# Side-chain replacements in an antibody Fv against a DUF4186 protein

The target was a DUF4186 family protein from an unclassified Methylobacterium, possibly a single domain of it. The site lay mainly on helices bearing several lysines and arginines.

Target sequence: MRHEKIREHYWSKPFDEKAAALVRKKGVDRVLSGISSRVASSIGKKANGFDGRQTKLEGNVIFYAQHATATCCRKCLSYWHDIPADRDLNPKESKYCEDLIVAYLRERLPSIESEKS

Starting Fv: VH: QVQLKESGPGLVAPSQSLSITCTVSGFSFTIYLDHWVRQPPGKGLEWLGVIFNTGTKKYNSALMSRVSISKDNSKSQVFLKMKSLQTDDTAMYYCARLEDNPEDLDEEKMYWGQGTSVTVSS VL: QAVVTQESALTTSPGETVTLTCRSSTGAIDDSYDVNWVQEKPDHLFTGLIGGDSYRQPGVPARFSGSLIGDKAALTITGAQTEDEAIYFCALERQSRLVFGGGTKLTVL

Modelled complex:
């Protein structure tokens, strides 16, 4: 079940150097500490005219996670996760998005850290 | 905008415990960490530890048996506790908040409290 | 672990450019670190100046800049002013742990 990955290519896409360097200097705990804030700021509120523009493609591993799990915008949440775009996320939906991002990062981040060890 | 204020006991007897409260105010809705730092008289800064917004903690390895950091998010407070104080624990104690910009993690901001003086003396 | 070394004191004059340096005993300061610069004024007034090597905090005068130069981190004050007389600490940050330098006392005559 957890082997079915939305947007398969994002699960194998190499991280750009800025994203990789930030993990090396910030550490995994610092990256994970930003997930709740990122979900709230990028996809927490109902869709508006900027939906689809709030998540860059690179520079931060959380952005890779959001694209890979289709938590990058409200259109993606609606299409892939059946979460309506015309209202704010509720706490269960926010937690659902956060858990997807955490799952991606826990799978991918050991590979970045092992490169430095 | 972010403001930090430490509140502590001032004077502590040797072998007793220290408790300091850091109260944080202002607009801080980003990724943040709360550090504890001390400065003994006439000396430099010594890092004691950190607590993340998630509750994760890291400590100075030399002090970790004596140091505990906790927080109460409902009151916007961070706590430092140290046990088994000795006279060389006399210092100014500071809390400092480090904030990341979630859109660019290289954009770090650090805000410092005014510090609180702790003297360990019989 | 790492010992972070700064000049103990520097003297400059108003209008001059001065550069403070920060060096690690474990080698070059590379992309595994974030460098923070903090100003201390009397009485124990600490202000963050630079974070993430080169990011100037809002409200910090534009004359302050941070950079990596060779193996070291640097804080440059372009056109120093008398109010810049203070103690400047660098802090090396790695995985949210901090190591402070000894501080540089800057005198502006």
């Amino acid at each position: 079940m957890r082997h079915e990955k939305i947007r398969e290519h994002y699960w194998s896409k190499p991280f750009d150097e800025k994203a990789a360097a930030l993990v090396r200097k910030k550490g995994v705990d610092r990256v994970l500490s930003g997930i709740s804030s990122r979900v709230a700021s990028s996809i927490g509120k109902k869709a508006n005219g900027f939906d689809g523009r709030q998540t860059k493609l690179e520079g931060n591993v959380i952005f890779y996670a959001q694209h890979a799990t289709a938590t990058c915008c409200r259109k993606c949440l609606s299409y892939w996760h059946d979460i309506p775009a015309d209202r704010d996320l509720n706490p269960k939906e926010s937690k659902y998005c956060e858990d997807l991002i955490v799952a991606y990062l826990r799978e991918r981040l050991p590979s970045i850290e092992s490169e430095k060890s | 905008q972010v403001q930090l204020k430490e509140s502590g006991p001032g004077l502590v007897a040797p072998s007793q415990s220290l408790s300091i409260t850091c109260t944080v105010s202002g607009f801080s809705f980003t990724i943040y960490l709360d550090h504890w730092v001390r400065q003994p008289p006439g000396k430099g800064l010594e890092w004691l530890g950190v607590i993340f917004n998630t509750g994760t903690k890291k400590y100075n390895s030399a002090l970790m048996s004596r140091v505990s950091i906790s927080k109460d998010n409902s009151k916007s407070q961070v706590f430092l506790k140290m046990k088994s104080l000795q006279t060389d624990d006399t210092a100014m104690y500071y809390c400092a908040r480090l904030e990341d910009n979630p859109e660019d993690l290289d954009e770090e901001k650090m805000y410092w409290g005014q510090g609180t003086s702790v003297t360990v003396s019989s | 672990q790492a010992v972070v070394t700064q000049e103990s004191a520097l003297t400059t004059s108003p209008g001059e450019t001065v550069t403070l340096t920060c060096r690690s005993s474990t080698g070059a300061i590379d992309d595994s670190y974030d460098v923070n610069w903090v100003q201390e004024k009397p009485d124990h007034l600490f202000t963050g100046l630079i974070g993430g090597d080169s990011y100037r905090q809002p409200g910090v005068p534009a004359r302050f800049s941070g950079s990596l130069i060779g193996d070291k981190a640097a804080l440059t004050i372009t056109g120093a002013q008398t109010e810049d007389e203070a103690i400047y600490f660098c802090a090396l940050e790695r995985q949210s742990r901090l190591v402070f330098g000894g501080g540089t006392k800057l005198t502006v005559l």

All structures, and every gain, loss or retention of binding, were computed rather than measured. Numbering is sequential along each chain; antibody residues are marked VH or VL, and unmarked residues belong to the target.

## VH F52L and VH E103D

Together, VH F52L and VH E103D were computed to be favorable relative to the starting Fv. In CDR-H2, leucine kept the phenylalanine's contact with Arg30 but not Asp29. In CDR-H3, the shorter acid retained the Arg38 salt bridge and added a hydrogen bond to Ser41. Both replacements were carried forward, their contributions unseparated.

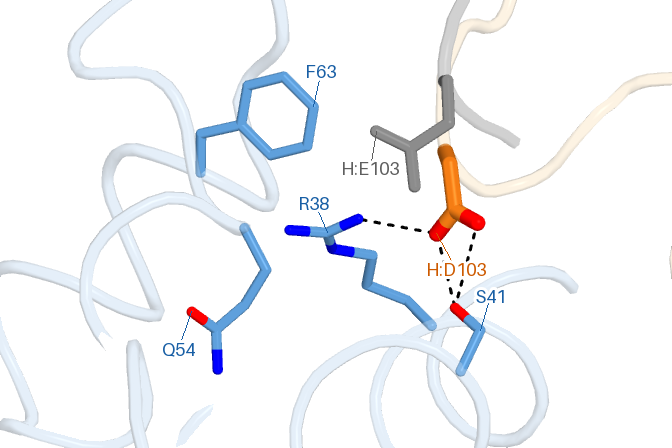
VH E103D beside Arg38 and Ser41, with the old side chain gray, the new one orange and target residues blue. Dashes in these pictures mark polar contacts in a single prediction; some don't hold up in repeat predictions, and the text doesn't count them.

## VL R94G

VL R94G left computed binding about level with the best design so far and was not kept. This CDR-L3 arginine had only grazed Arg24 and Lys25, and glycine still grazed Lys25, so there was probably little to lose.

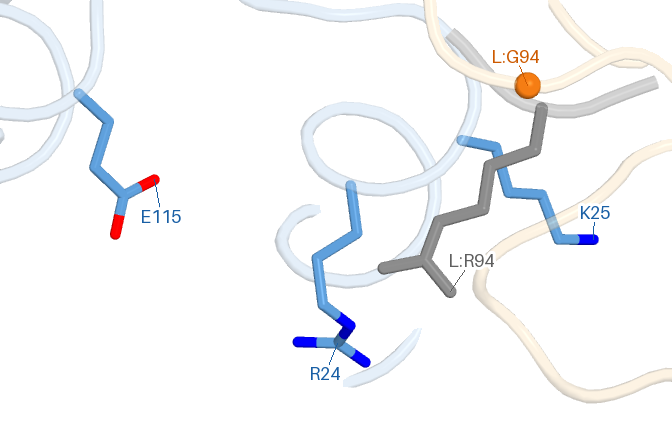
VL R94G near Arg24 and Lys25.

## VL Q95Y

With VL Q95Y, computed binding went down. Tyrosine preserved the main-chain hydrogen bond with Lys25 and lay against Lys25, Gly27 and Glu115, but lost glutamine's bond to the Arg24 backbone. The added packing apparently could not make up for it.

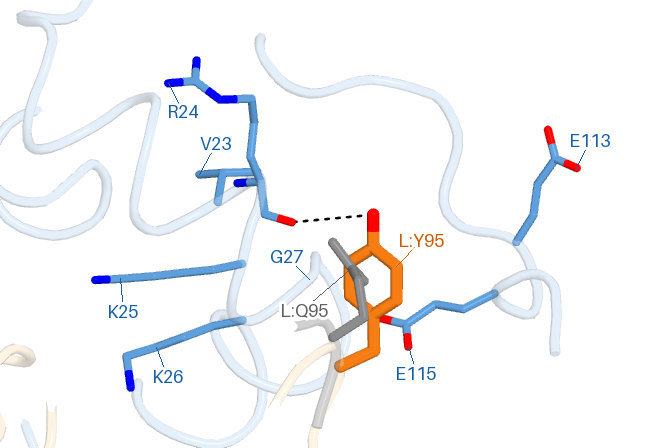
VL Q95Y with Arg24, Lys25, Gly27 and Glu115.

## VH L33T and VL Y33F

Pairing VH L33T with VL Y33F was predicted to be damaging. Threonine still met Arg30, as leucine had, and the VL ring remained at the fringe of Lys25. The contacts offered no clear explanation.

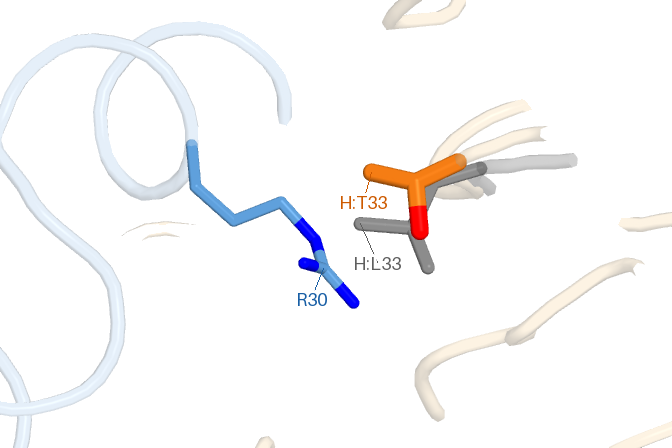
VH L33T beside Arg30.

## VH L52R and VH D106S

The modelled interface deteriorated sharply with VH L52R and VH D106S. Arginine exchanged leucine's Arg30 contact for a salt bridge to Asp29, serine gave up the aspartate's bridge to Lys18, and VL Ser96 lost its hydrogen bond to Arg30. Both replacements made the antibody more positive, which may have suited this basic surface poorly.

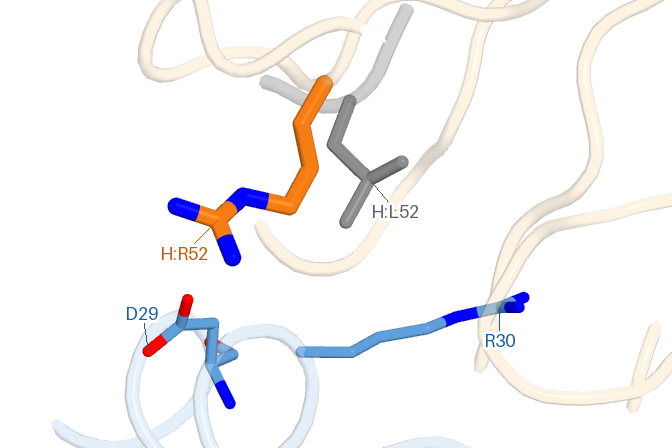
VH L52R with Asp29 and Arg30.

## VH D106P and VL D34G

The design carrying VH D106P and VL D34G was expected to be a weaker binder. Removing the two carboxylates eliminated salt bridges from VH to Lys18 and from VL to Lys25 and Lys26. Lys26 also lost its links to VH Glu108 and the VH Leu105 backbone, suggesting a wider disturbance.

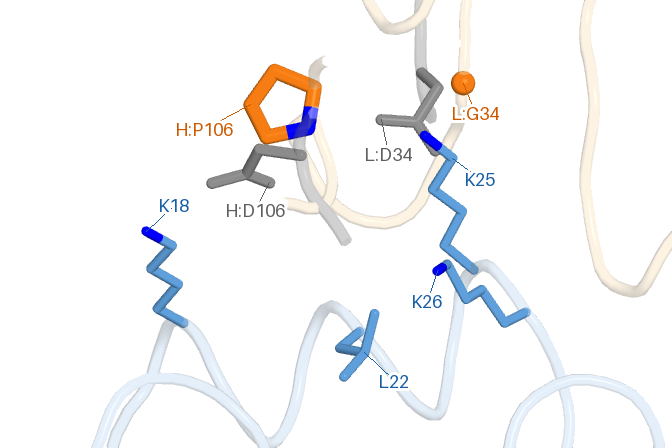
VL D34G and VH D106P among Lys18, Leu22, Lys25 and Lys26.

## VH D100T and VL S32R

VH D100T with VL S32R was computed to be unfavorable. Threonine offered a hydrogen bond to Arg30 where aspartate had bridged Lys26 and Arg30. The new arginine, like the serine, merely brushed Arg24 and Lys25. Poorer charge complementarity was a plausible cause.

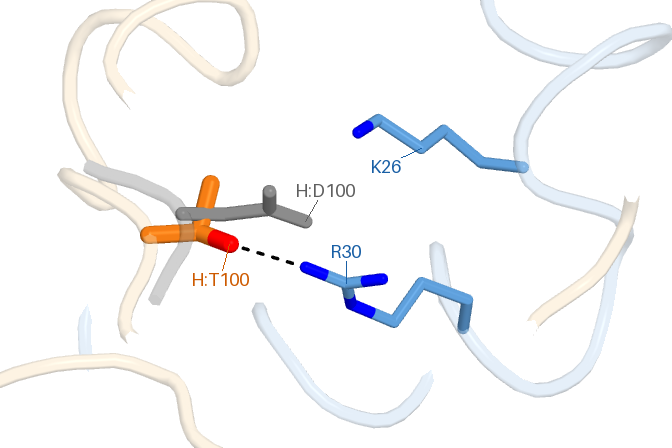
VH D100T beside Lys26 and Arg30.

## VH L33N and VL D34W

Computed binding went down steeply with VH L33N and VL D34W. Asparagine stayed against Arg30, while tryptophan covered Leu22, Lys25 and Lys26 at the expense of the aspartate's salt bridges. Lys26 also lost its bonds to VH Leu105 and VH Glu108, perhaps leaving a covered charge short of partners.

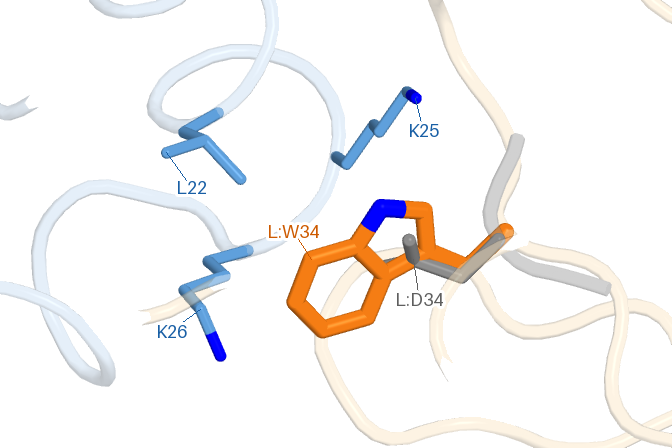
VL D34W with Leu22, Lys25 and Lys26.

## VH D106P and VL S32V

Combining VH D106P with VL S32V was predicted to be damaging. Valine remained peripheral, like the serine before it, but the Lys18 salt bridge disappeared. As in the earlier design with this proline, so did the VH Leu105 backbone bond to Lys26, hinting that proline reshaped CDR-H3.

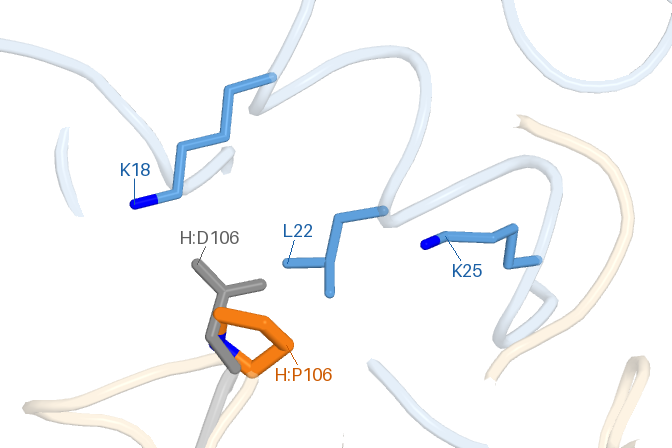
VH D106P near Lys18, Leu22 and Lys25.

## VH P102F and VL S96I

The modelled interface deteriorated with VH P102F and VL S96I. Proline's contact with Ser37 gave way to a backbone hydrogen bond to Asn60, and neighboring VH Asp103 lost its bond to Ser41. Isoleucine rested against Arg30 but lacked the hydroxyl that had bonded to it. Either replacement could have been responsible.

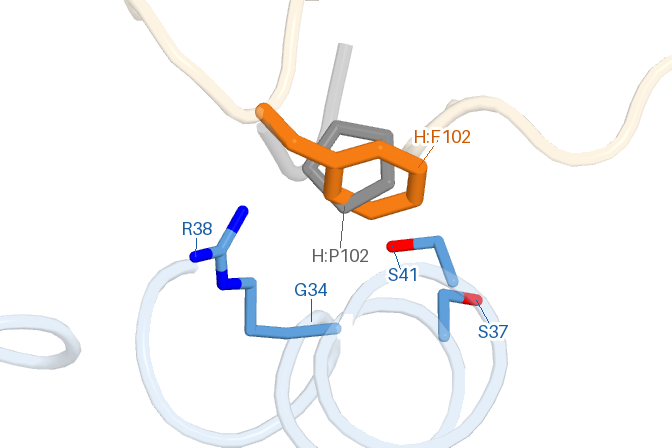
VH P102F near Gly34, Ser37, Arg38 and Ser41.

## VL S96R

On its own, VL S96R was computed to be unfavorable. Arginine formed a salt bridge with Asp29 in place of serine's hydrogen bond to Arg30. Adjacent VL Gln95 lost its bonds to the Arg24 and Lys25 backbone, so accommodating the long side chain may have displaced CDR-L3.

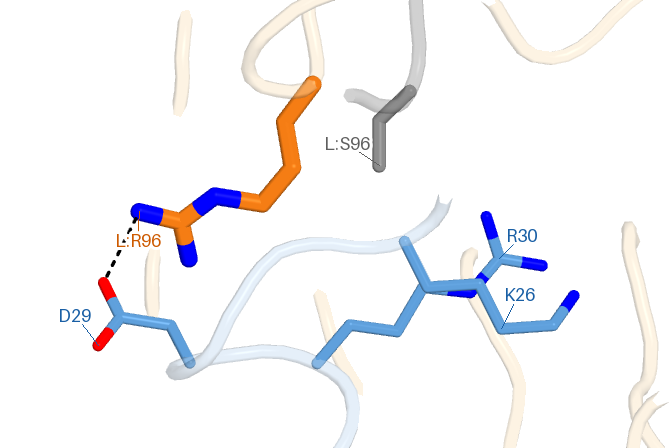
VL S96R with Lys26, Asp29 and Arg30.

## VH D103E and VL S96P

VH D103E and VL S96P gave a design expected to be a much weaker binder. The restored glutamate held both Arg38 and Ser41. Proline, however, made no lasting target contact, and VL Gln95 again lost its bonds to the target backbone. This pointed toward CDR-L3, although neither replacement was isolated.

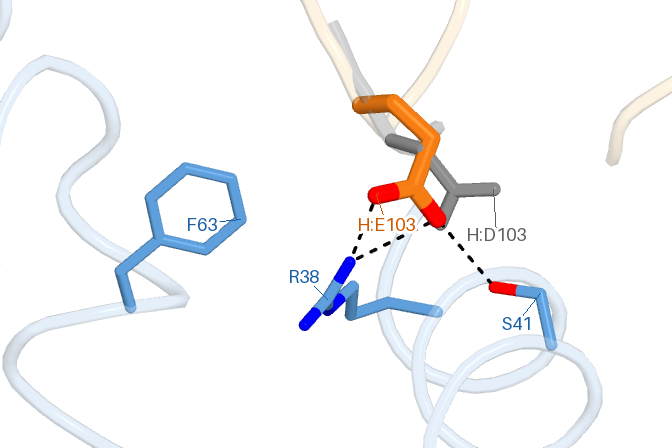
VH D103E beside Arg38, Ser41 and Phe63.

## VH I31N and VH D106Y

VH I31N with VH D106Y was predicted to be tolerated, without advantage, and was not kept. In CDR-H1, asparagine retained the Gly34 contact and added a hydrogen bond to Ser33. Tyrosine traded the Lys18 salt bridge for packing along Lys18, Leu22 and Lys25. These gains may have offset hydrogen bonds lost from CDR-L3 to Arg24 and Arg30.

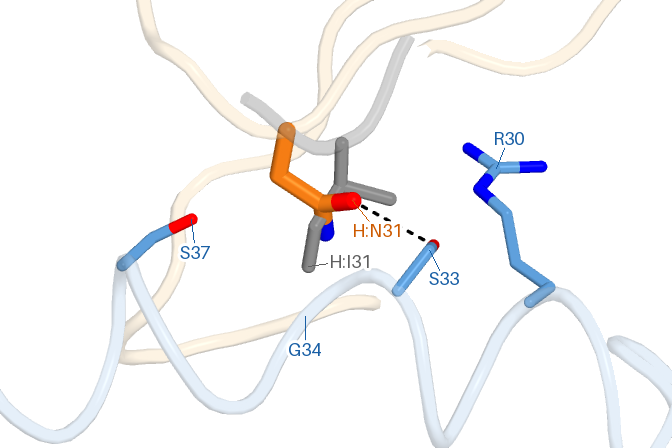
VH I31N near Ser33, Gly34 and Ser37.

## VH D104E and VL S32G

Computed binding was essentially unchanged by VH D104E and VL S32G. The longer acid turned a marginal approach to Lys56 into a salt bridge, while glycine, like serine, stayed at the edge of the site. The new bridge brought no evident net benefit, and the best design so far stood.

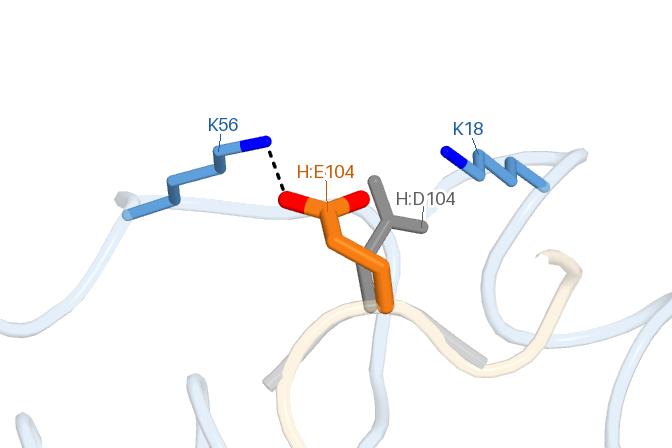
VH D104E with Lys18 and Lys56.

## VH L105F

The modelled interface improved with VH L105F, which was carried forward. Phenylalanine kept leucine's contacts with Leu22 and Lys26, including the backbone hydrogen bond, and reached further to Val31, Asn60 and Ile62. The larger ring probably filled this partly hydrophobic patch more completely. VH Asp106 also gained a salt bridge to Lys25.

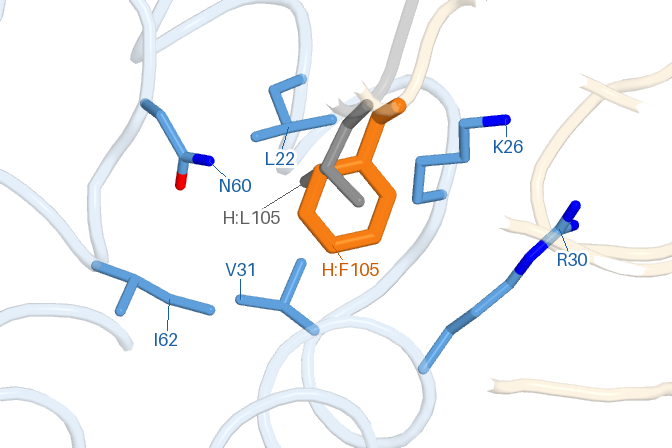
VH L105F among Leu22, Lys26, Val31, Asn60 and Ile62.

## VH F29Y and VL D34T

Against the new best design so far, VH F29Y with VL D34T was computed to be neutral and was not kept. The VH position lost a backbone hydrogen bond to Ser37, and threonine surrendered the salt bridges to Lys25 and Lys26. VL Asp53 engaged Lys25 instead, possibly compensating.

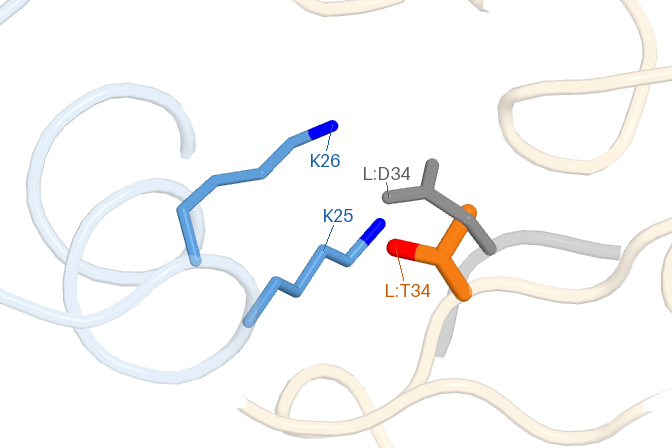
VL D34T beside Lys25 and Lys26.

## VH I31N and VH D100E

VH I31N with VH D100E was predicted to be advantageous, and both were retained. Where isoleucine had lain against Arg30 and Gly34, asparagine kept Gly34, hydrogen-bonded to Ser33 and bonded through its backbone to Ser37. Glutamate preserved the bridges to Lys26 and Arg30. The added polar bonds may have helped, but credit belonged to the pair.

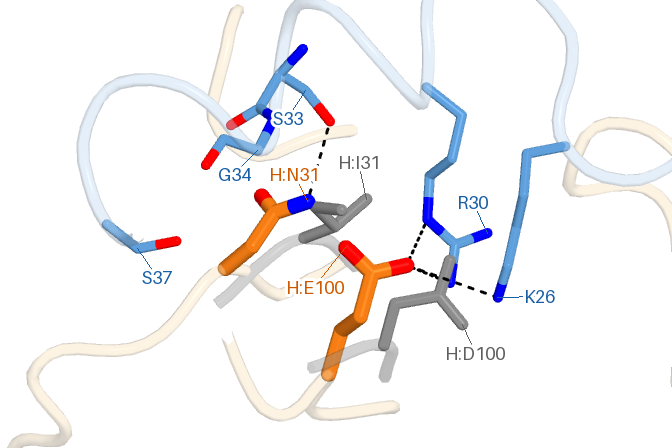
VH I31N and VH D100E with Lys26, Arg30, Ser33, Gly34 and Ser37.

## The resulting design and the target's preferences

The best design overall carried VH I31N, F52L, D100E, E103D and L105F, with VL unchanged. It was expected to be a far stronger binder than the starting Fv, and its interface was modelled with confidence.

Final Fv: VH: QVQLKESGPGLVAPSQSLSITCTVSGFSFTNYLDHWVRQPPGKGLEWLGVILNTGTKKYNSALMSRVSISKDNSKSQVFLKMKSLQTDDTAMYYCARLEENPDDFDEEKMYWGQGTSVTVSS VL: QAVVTQESALTTSPGETVTLTCRSSTGAIDDSYDVNWVQEKPDHLFTGLIGGDSYRQPGVPARFSGSLIGDKAALTITGAQTEDEAIYFCALERQSRLVFGGGTKLTVL

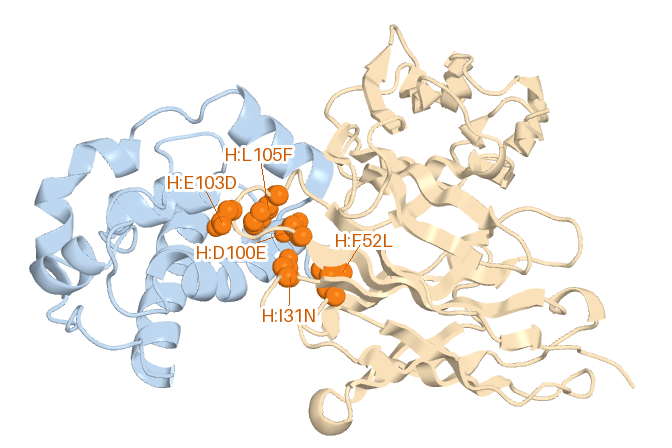
The final complex, with the target pale blue, the antibody pale orange and side chains differing from the start as orange spheres.

The predictions favored acidic side chains facing the target's basic residues: VH Glu100 and VH Glu108 at Lys26 and Arg30, VL Glu93 at Arg30, and VH Asp103 at Arg38. Alongside these, they favored an aromatic ring at VH 105 for Leu22 and Ile62, the only gain traced to a single replacement. The preferred design also had a small amide at VH 31 near Ser33 and leucine at VH 33 against Arg30. In CDR-L3, the hydrogen-bonding VL Gln95 and VL Ser96 were best left intact.

VH Asp106 and VL Asp34 supplied further salt bridges, although designs with tyrosine and threonine, respectively, were predicted to be tolerated. Largely on the evidence of paired replacements, the predictions disfavored proline at VH 106 or VL 96, glycine or tryptophan at VL 34, small polar residues at VH 33, and loss of the acid at VH 100. They also disfavored arginine at VH 52 or VL 96, even though it formed a new salt bridge with Asp29.